A site that mixes exposed hydrophobic groups with charges of both signs poses a chemical problem: a binder has to cover the greasy surface without stranding polar groups away from water. The target here, an acylphosphatase from Gammaproteobacteria, offered such a site along a helix and its neighbouring loops and strands. All structures and outcomes were computed rather than measured, and each shift in binding reflects how a structure prediction model judged that mutant's interface.

Target sequence: MSDLHQDASGQVCVLCHVAGHVQGVFFRASTREQAKNLGLTGHARNLPDGRVEVLACGPAEAVDALRAWLSRGPANARVTGVACEPMAYRPLTGFVTG

Starting minibinder, 92 residues: SIDFTKLFEKFLKIMAKELGLEDKKKAIKQARKPFKNLLKNIKKMSEKEKLSELKEFARLGYDDFYNQFVGNDEKKKKRILKKIMKKVFGEN

The predicted pose of the binder on its target:
Amino acid sequence: MSDLHQDASGQVCVLCHVAGHVQGVFFRASTREQAKNLGLTGHARNLPDGRVEVLACGPAEAVDALRAWLSRGPANARVTGVACEPMAYRPLTGFVTG
Amino acid sequence: SIDFTKLFEKFLKIMAKELGLEDKKKAIKQARKPFKNLLKNIKKMSEKEKLSELKEFARLGYDDFYNQFVGNDEKKKKRILKKIMKKVFGEN
């Protein structure tokens, strides 16, 4: 994870796509709770193809912690892959779901 | 004081009934572990804030269950959610 692009304040964003049995298992709700605990902003959205899209912005260490959690997910999810892309930091308010 | 576990279990029961999903008890019970994480995360909030967080958590879980097991009729989904929230939380 050495590729994260930081702004001047040390803040980064990543856009992750989580594949597997990840819809209908409280994945978005659980991701929101993890992100809030880590002080991250962004979103978690169900995609029509069955994946969950997660945008996470904040300190690089907190973003890395969320990425690690996404590979496991909540207990009832079956995560088969997480593909994350670094993004330029964007100031966002809160962590939303869609 | 509010027993949030009892309130969430009431939400799950009423949601299952309103959606006709009583035969999906194992899937519905899978909400309990994420709910325990919610309780940990909101532990230091006021009771008003905890209730607000529970309602948002419940709405997201309902959306997941509806989309997976019922369909994609957004009018029906919203109408049933309003009914559930009124029965569980007293919302109008």

The starting design, which served as the first lead, faced the target with its second and third helices. From helix 2, A31 and P34 lay against target F26, Q30 and K33 reached the loop carrying target A75 and N76, and N41 met the target's helix. From helix 3, F57, L60, F65 and Q68 supplied packing, while E53, D63 and D64 paired with positively charged target side chains.

The first mutant carried D63A, in helix 3, where the aspartate had formed a salt bridge with target R28. The result was a large predicted loss. The mutant could not be placed on the target with confidence, so its contacts were unknown. Alanine has neither the charge nor the reach to pair with arginine, which suggested that this salt bridge helped hold the binder in position.

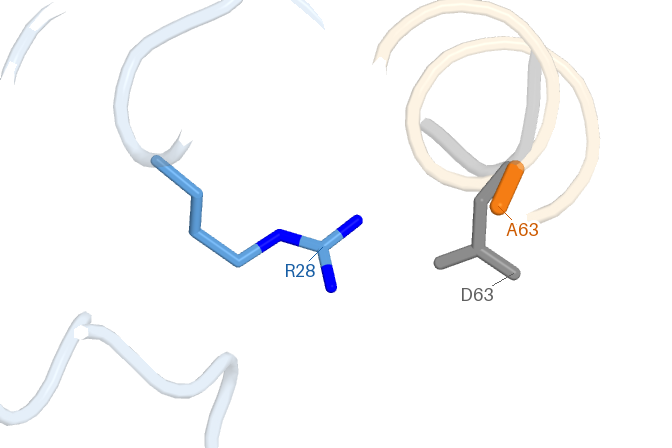
Binder change D63A beside target R28, overlaid on the lead's pose, with the old side chain in gray, the new one in orange and the target in blue. These views use one predicted model apiece and draw its polar contacts as dashes; the text goes by what most predictions agree on, which may be fewer bonds.

In helix 2, N41L replaced an asparagine that hydrogen-bonded to target E33 and N37. This change was predicted to diminish binding, and no reliable bound arrangement emerged. Leucine resembles asparagine in shape, but its side chain cannot form hydrogen bonds, so it probably left those polar target groups without a partner.

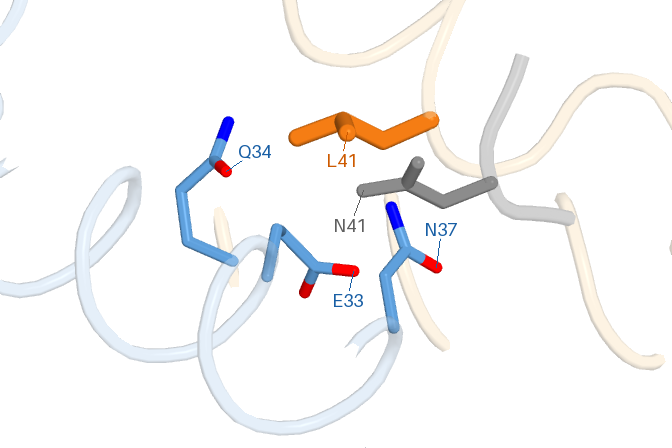
Binder change N41L with target E33, Q34 and N37.

L60Y put an aromatic ring in helix 3, where leucine had rested against target A29 and T97. It was predicted to be very harmful. The model gave no dependable placement, but a plausible reading was that the long, rigid tyrosine did not fit the space that leucine had occupied.

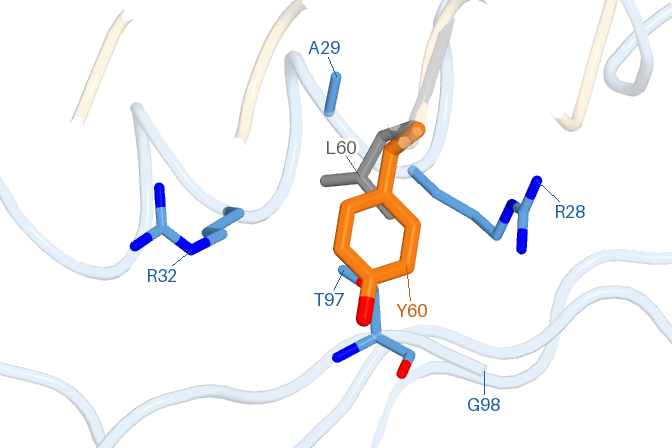
Binder change L60Y, overlaid on the lead's pose, among target R28, A29, R32 and T97.

E53M and F57V were made together in helix 3. The glutamate had formed salt bridges with target R32 and K36, though it also lay near the like charge of target E33, and the phenylalanine had covered target F26 and A29. The pair gave a predicted loss, with the binding geometry left uncertain. Either the missing charge or the smaller hydrophobic surface could have been responsible.

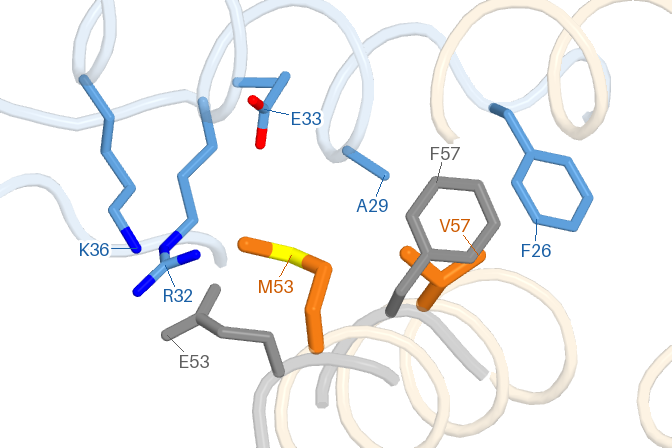
Binder changes E53M and F57V with target F26, A29, R32, E33 and K36.

The next mutant combined N41R, at the asparagine bonded to target E33 and N37, with E56Q, at a helix 3 glutamate that only grazed target R32. The combination was predicted to be harmless but offered no advantage, and it was not kept. Binder R41 formed a salt bridge with target E33 and lay against K36 and N37, while binder Q56 hydrogen-bonded to target R32. These contacts may have been offset, because the new arginine sat near positive target R32 and K36, binder E53 lost its bridge to target K36, and binder D64 lost a hydrogen bond to target N46.

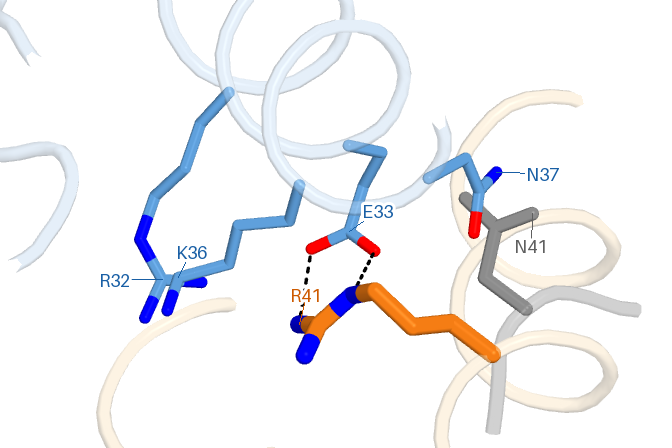
Binder change N41R with target R32, E33, K36 and N37.

The binder's own N37, in helix 2, had made no consistent contact with the target. Changing it to leucine, N37L, was predicted to boost binding greatly, and this mutant became the current lead. The leucine settled against target E33, Q34 and N37, probably using the carbon portions of these polar side chains as a packing surface. The interface also shifted: binder P34 moved from target F26 to S30, binder F57 reached target E33, and binder Q30 and K33 lost a backbone hydrogen bond to target N76 and contact with target A75, respectively.

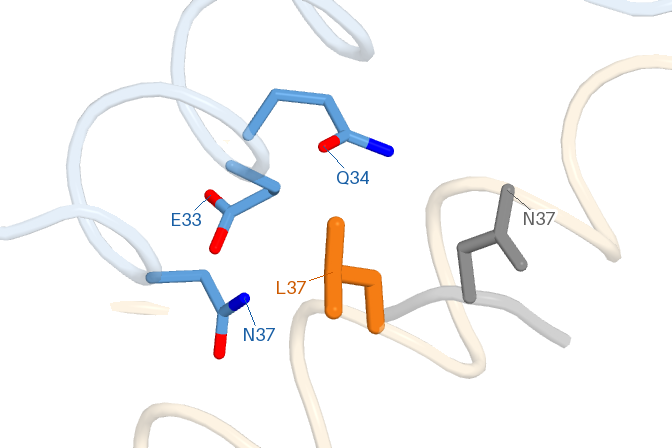
Binder change N37L with target E33, Q34 and N37.

On that background, K33E altered a helix 2 lysine that now lacked a steady partner, and G61I altered a helix 3 glycine that scarcely reached target F26. Together they produced a large predicted gain, and both were carried forward. Binder E33 lay against target P74 and hydrogen-bonded to the backbone of A75, while binder I61 met the ring of target F26. Isoleucine plausibly filled a gap, and replacing glycine generally steadies a helix, but the share due to each change could not be separated.

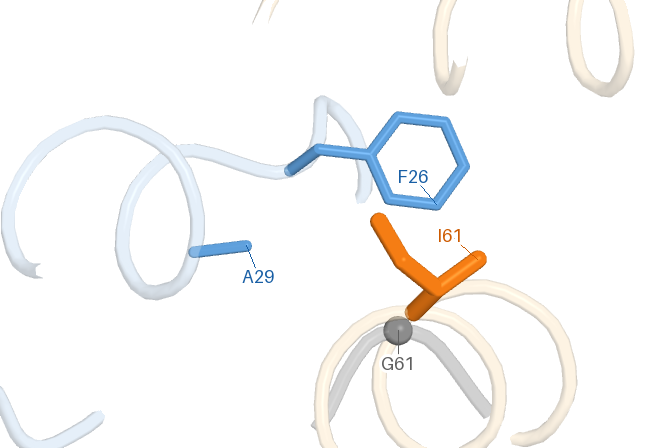
Binder change G61I with target F26 and A29.

K40N, at a helix 2 lysine that brushed target N37, was paired with D63Y, at the aspartate bridging to target R28. This mutant was predicted to diminish binding sharply. Binder N40 remained as peripheral as the lysine had been, and Y63 made only glancing contact with target R28. Given the earlier result with D63A alone, the missing salt bridge was the likelier cause.

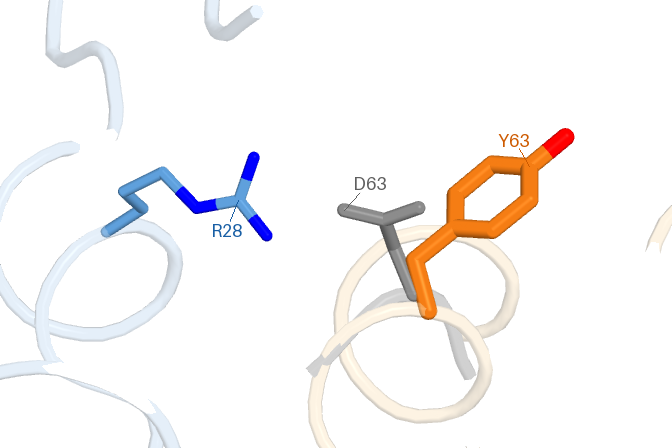
Binder change D63Y beside target R28.

In helix 2, P34I and L38F replaced a proline touching target S30 and a leucine touching target E33. Predicted binding was essentially unchanged, and the current lead stayed. Binder I34 reached target F26 and A29, and F38 stayed against target E33, but binder F57 lost its contact with target A29. The larger side chains seemed to redistribute the packing without improving it.

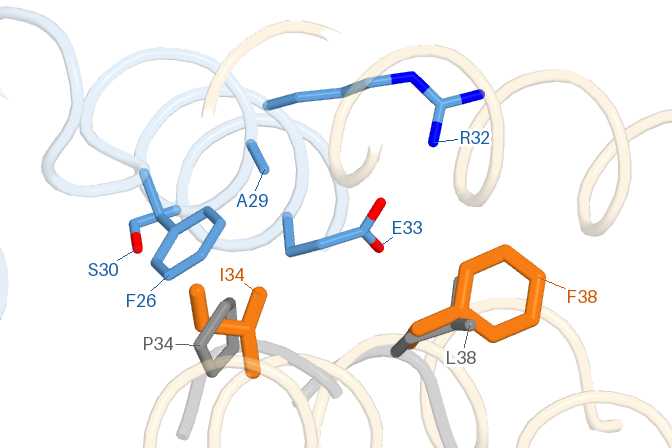
Binder changes P34I and L38F with target F26, A29, S30, R32 and E33.

L60I and F65M reshaped the hydrophobic face of helix 3. In the current lead, the leucine contacted target A29, R32 and T97, while the phenylalanine only skimmed target F26. The pair was predicted to be helpful, and the mutant took over as the current lead. Binder I60 kept target A29 and T97 and traded R32 for R28, and binder M65 rested on target F26. Flexible methionine may have adapted to the ring more readily than phenylalanine, although either change could have supplied the gain.

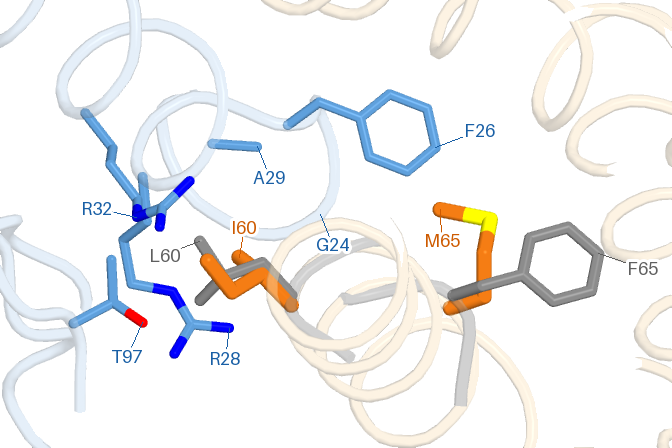
Binder changes L60I and F65M with target G24, F26, R28, A29, R32 and T97.

A31V enlarged the helix 2 alanine lying on target F26, and N41T replaced the asparagine that now hydrogen-bonded to both the side chain and backbone of target E33 while touching N37. A large predicted loss followed. Binder V31 still met target F26, and T41 bonded to target E33 and N37 and touched K36, but the backbone bond was gone. Binder L37, I60 and D64 also lost contact with target N37, R28 and G24, respectively. Extra bulk at 31 or shorter reach at 41 may have nudged the binder out of register.

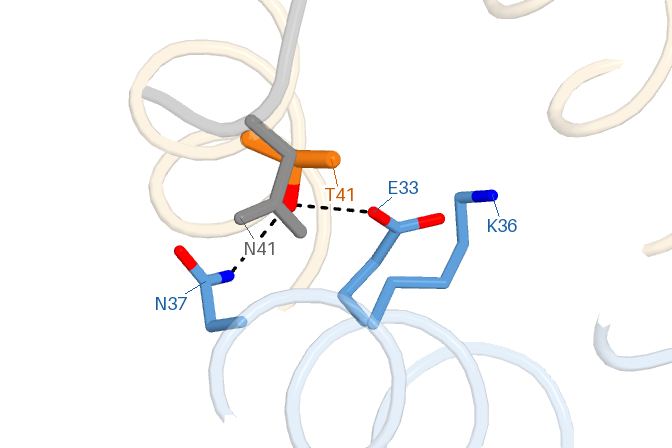
Binder change N41T with target E33, K36 and N37.

L38A trimmed the helix 2 leucine that leaned on target E33. It was predicted to be harmless, though it was not adopted. Alanine still touched the same glutamate. Since phenylalanine had also been tolerated here alongside P34I, side-chain size at this position appeared to matter little.

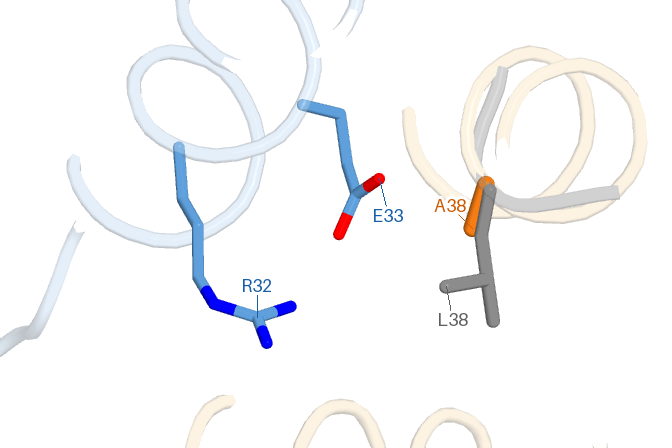
Binder change L38A with target R32 and E33.

N41Q lengthened by one carbon the side chain whose amide bonded to target E33 and its backbone. The change was predicted to be harmful. Glutamine instead lay against target K36 and N37 and bonded to the backbone of N37, and binder L37, I60 and D64 lost the same contacts as in the mutant carrying A31V and N41T. Because the amide was conserved, its placement was probably what mattered.

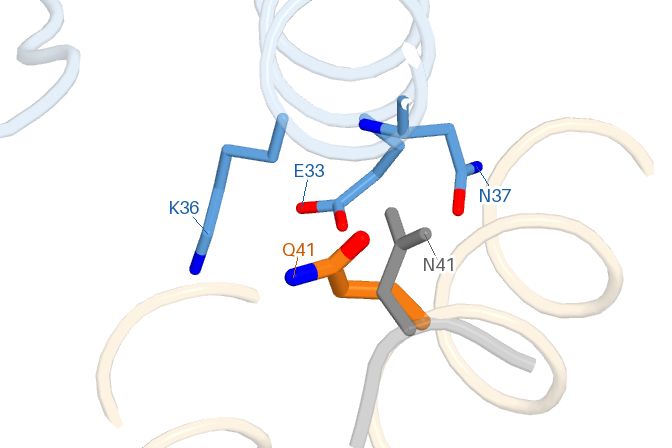
Binder change N41Q with target E33, K36 and N37.

I60A and D64N were combined in helix 3. The isoleucine had contacted target R28, A29 and T97. The aspartate had lain against target G24 and F26, hydrogen-bonded to the F26 backbone and formed a salt bridge with R28. The mutant was predicted to diminish binding severely, and no trustworthy complex was obtained. Removing hydrophobic bulk and a negative charge on adjacent helical turns probably undermined the same patch, though their separate costs were unknown.

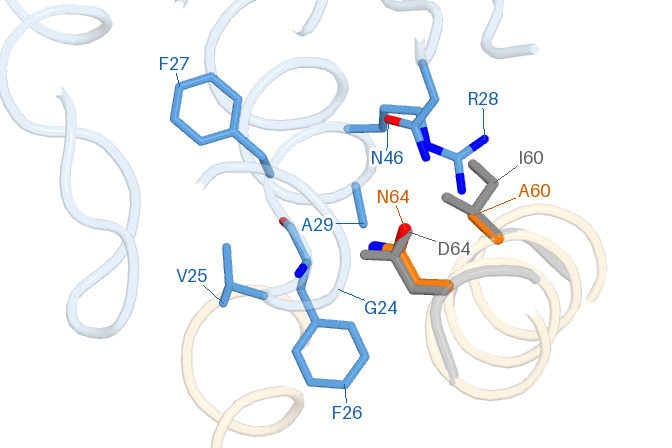
Binder changes D64N and I60A, overlaid on the lead's pose, with target G24, F26, R28, A29 and N46.

E33R reversed the charge of the binder glutamate that touched target P74 and bonded to the backbone of A75. The predicted effect was neutral, so glutamate was retained. Arginine rested against target A75 without that hydrogen bond. This position apparently did not need a particular charge, which hinted, without proving it, that G61I had mattered more than K33E in their shared gain.

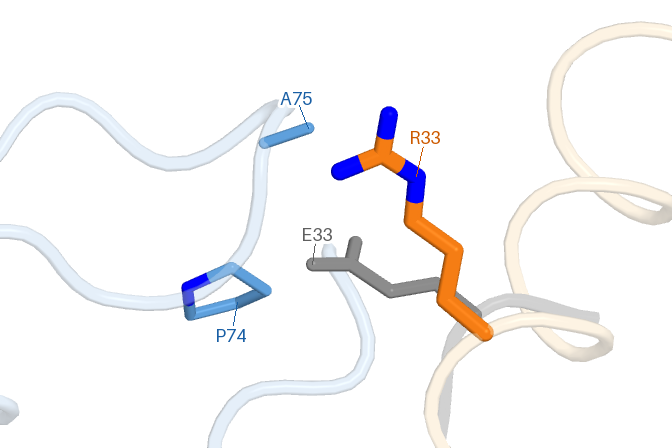
Binder change E33R with target P74 and A75.

A31L and D64L placed leucines at the alanine touching target F26 and at the aspartate engaging target G24, R28 and the F26 backbone. They were predicted to be strongly harmful, and the model could not settle on a bound position. Leucine at 64 could supply neither the salt bridge nor the side-chain hydrogen bond, and leucine at 31 may have crowded the target's ring. Neither explanation was tested alone.

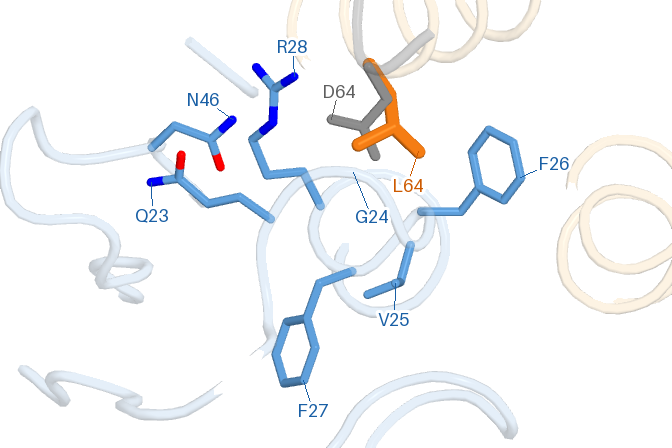
Binder change D64L, overlaid on the lead's pose, with target G24, F26, R28 and N46.

P34V replaced the helix 2 proline that sat against target S30. The outcome was a predicted loss. Valine touched target A29 as well as S30, but binder E33 lost its hold on target P74 and A75, and binder L37 parted from target N37. Proline may have shaped the helix in a way that suited these neighbours. It was not indispensable, however, since P34I had been tolerated together with L38F, and the contacts did not fully explain the difference.

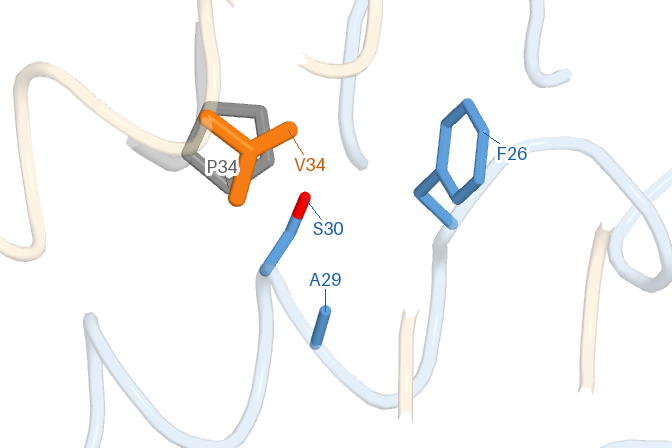
Binder change P34V with target F26, A29 and S30.

The best design of the series was therefore the one carrying K33E, N37L, L60I, G61I and F65M. It showed a large predicted gain over the start, and its interface was modelled with confidence.

Its sequence: SIDFTKLFEKFLKIMAKELGLEDKKKAIKQAREPFKLLLKNIKKMSEKEKLSELKEFARIIYDDMYNQFVGNDEKKKKRILKKIMKKVFGEN

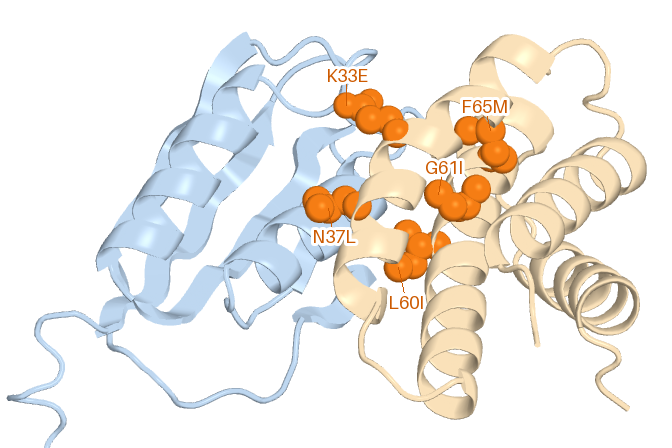
The final complex, with the target in pale blue, the binder in pale orange and the side chains that differ from the start as orange spheres.

Taken together, the predictions favored a binder that surrounded target F26 with hydrophobic side chains and set acidic ones beside target R28. Binder A31, I61 and M65 supplied that cover, assisted by Q30, while D63 and D64 paired with the arginine and D64 also bonded to the target backbone. Position 60 suited a medium-sized aliphatic residue against target A29 and T97. Farther along the target helix, the predictions favored leucine at binder position 37 and asparagine at 41, with F57 packing nearby and E53 facing target R32 and K36. Binder positions 33 and 38 accepted quite different side chains.

The single changes to avoid, on these predictions, were removal of the carboxylate at binder position 63, tyrosine at 60, leucine or glutamine at 41, and valine at 34. Paired changes also cautioned, less directly, against neutralizing 53 or 64, shrinking 57 or 60, enlarging 31, or placing threonine at 41. In the models, this target rewarded new hydrophobic contact where the binder had scarcely reached it, provided that the central salt bridges and closely fitted hydrogen bonds stayed in place.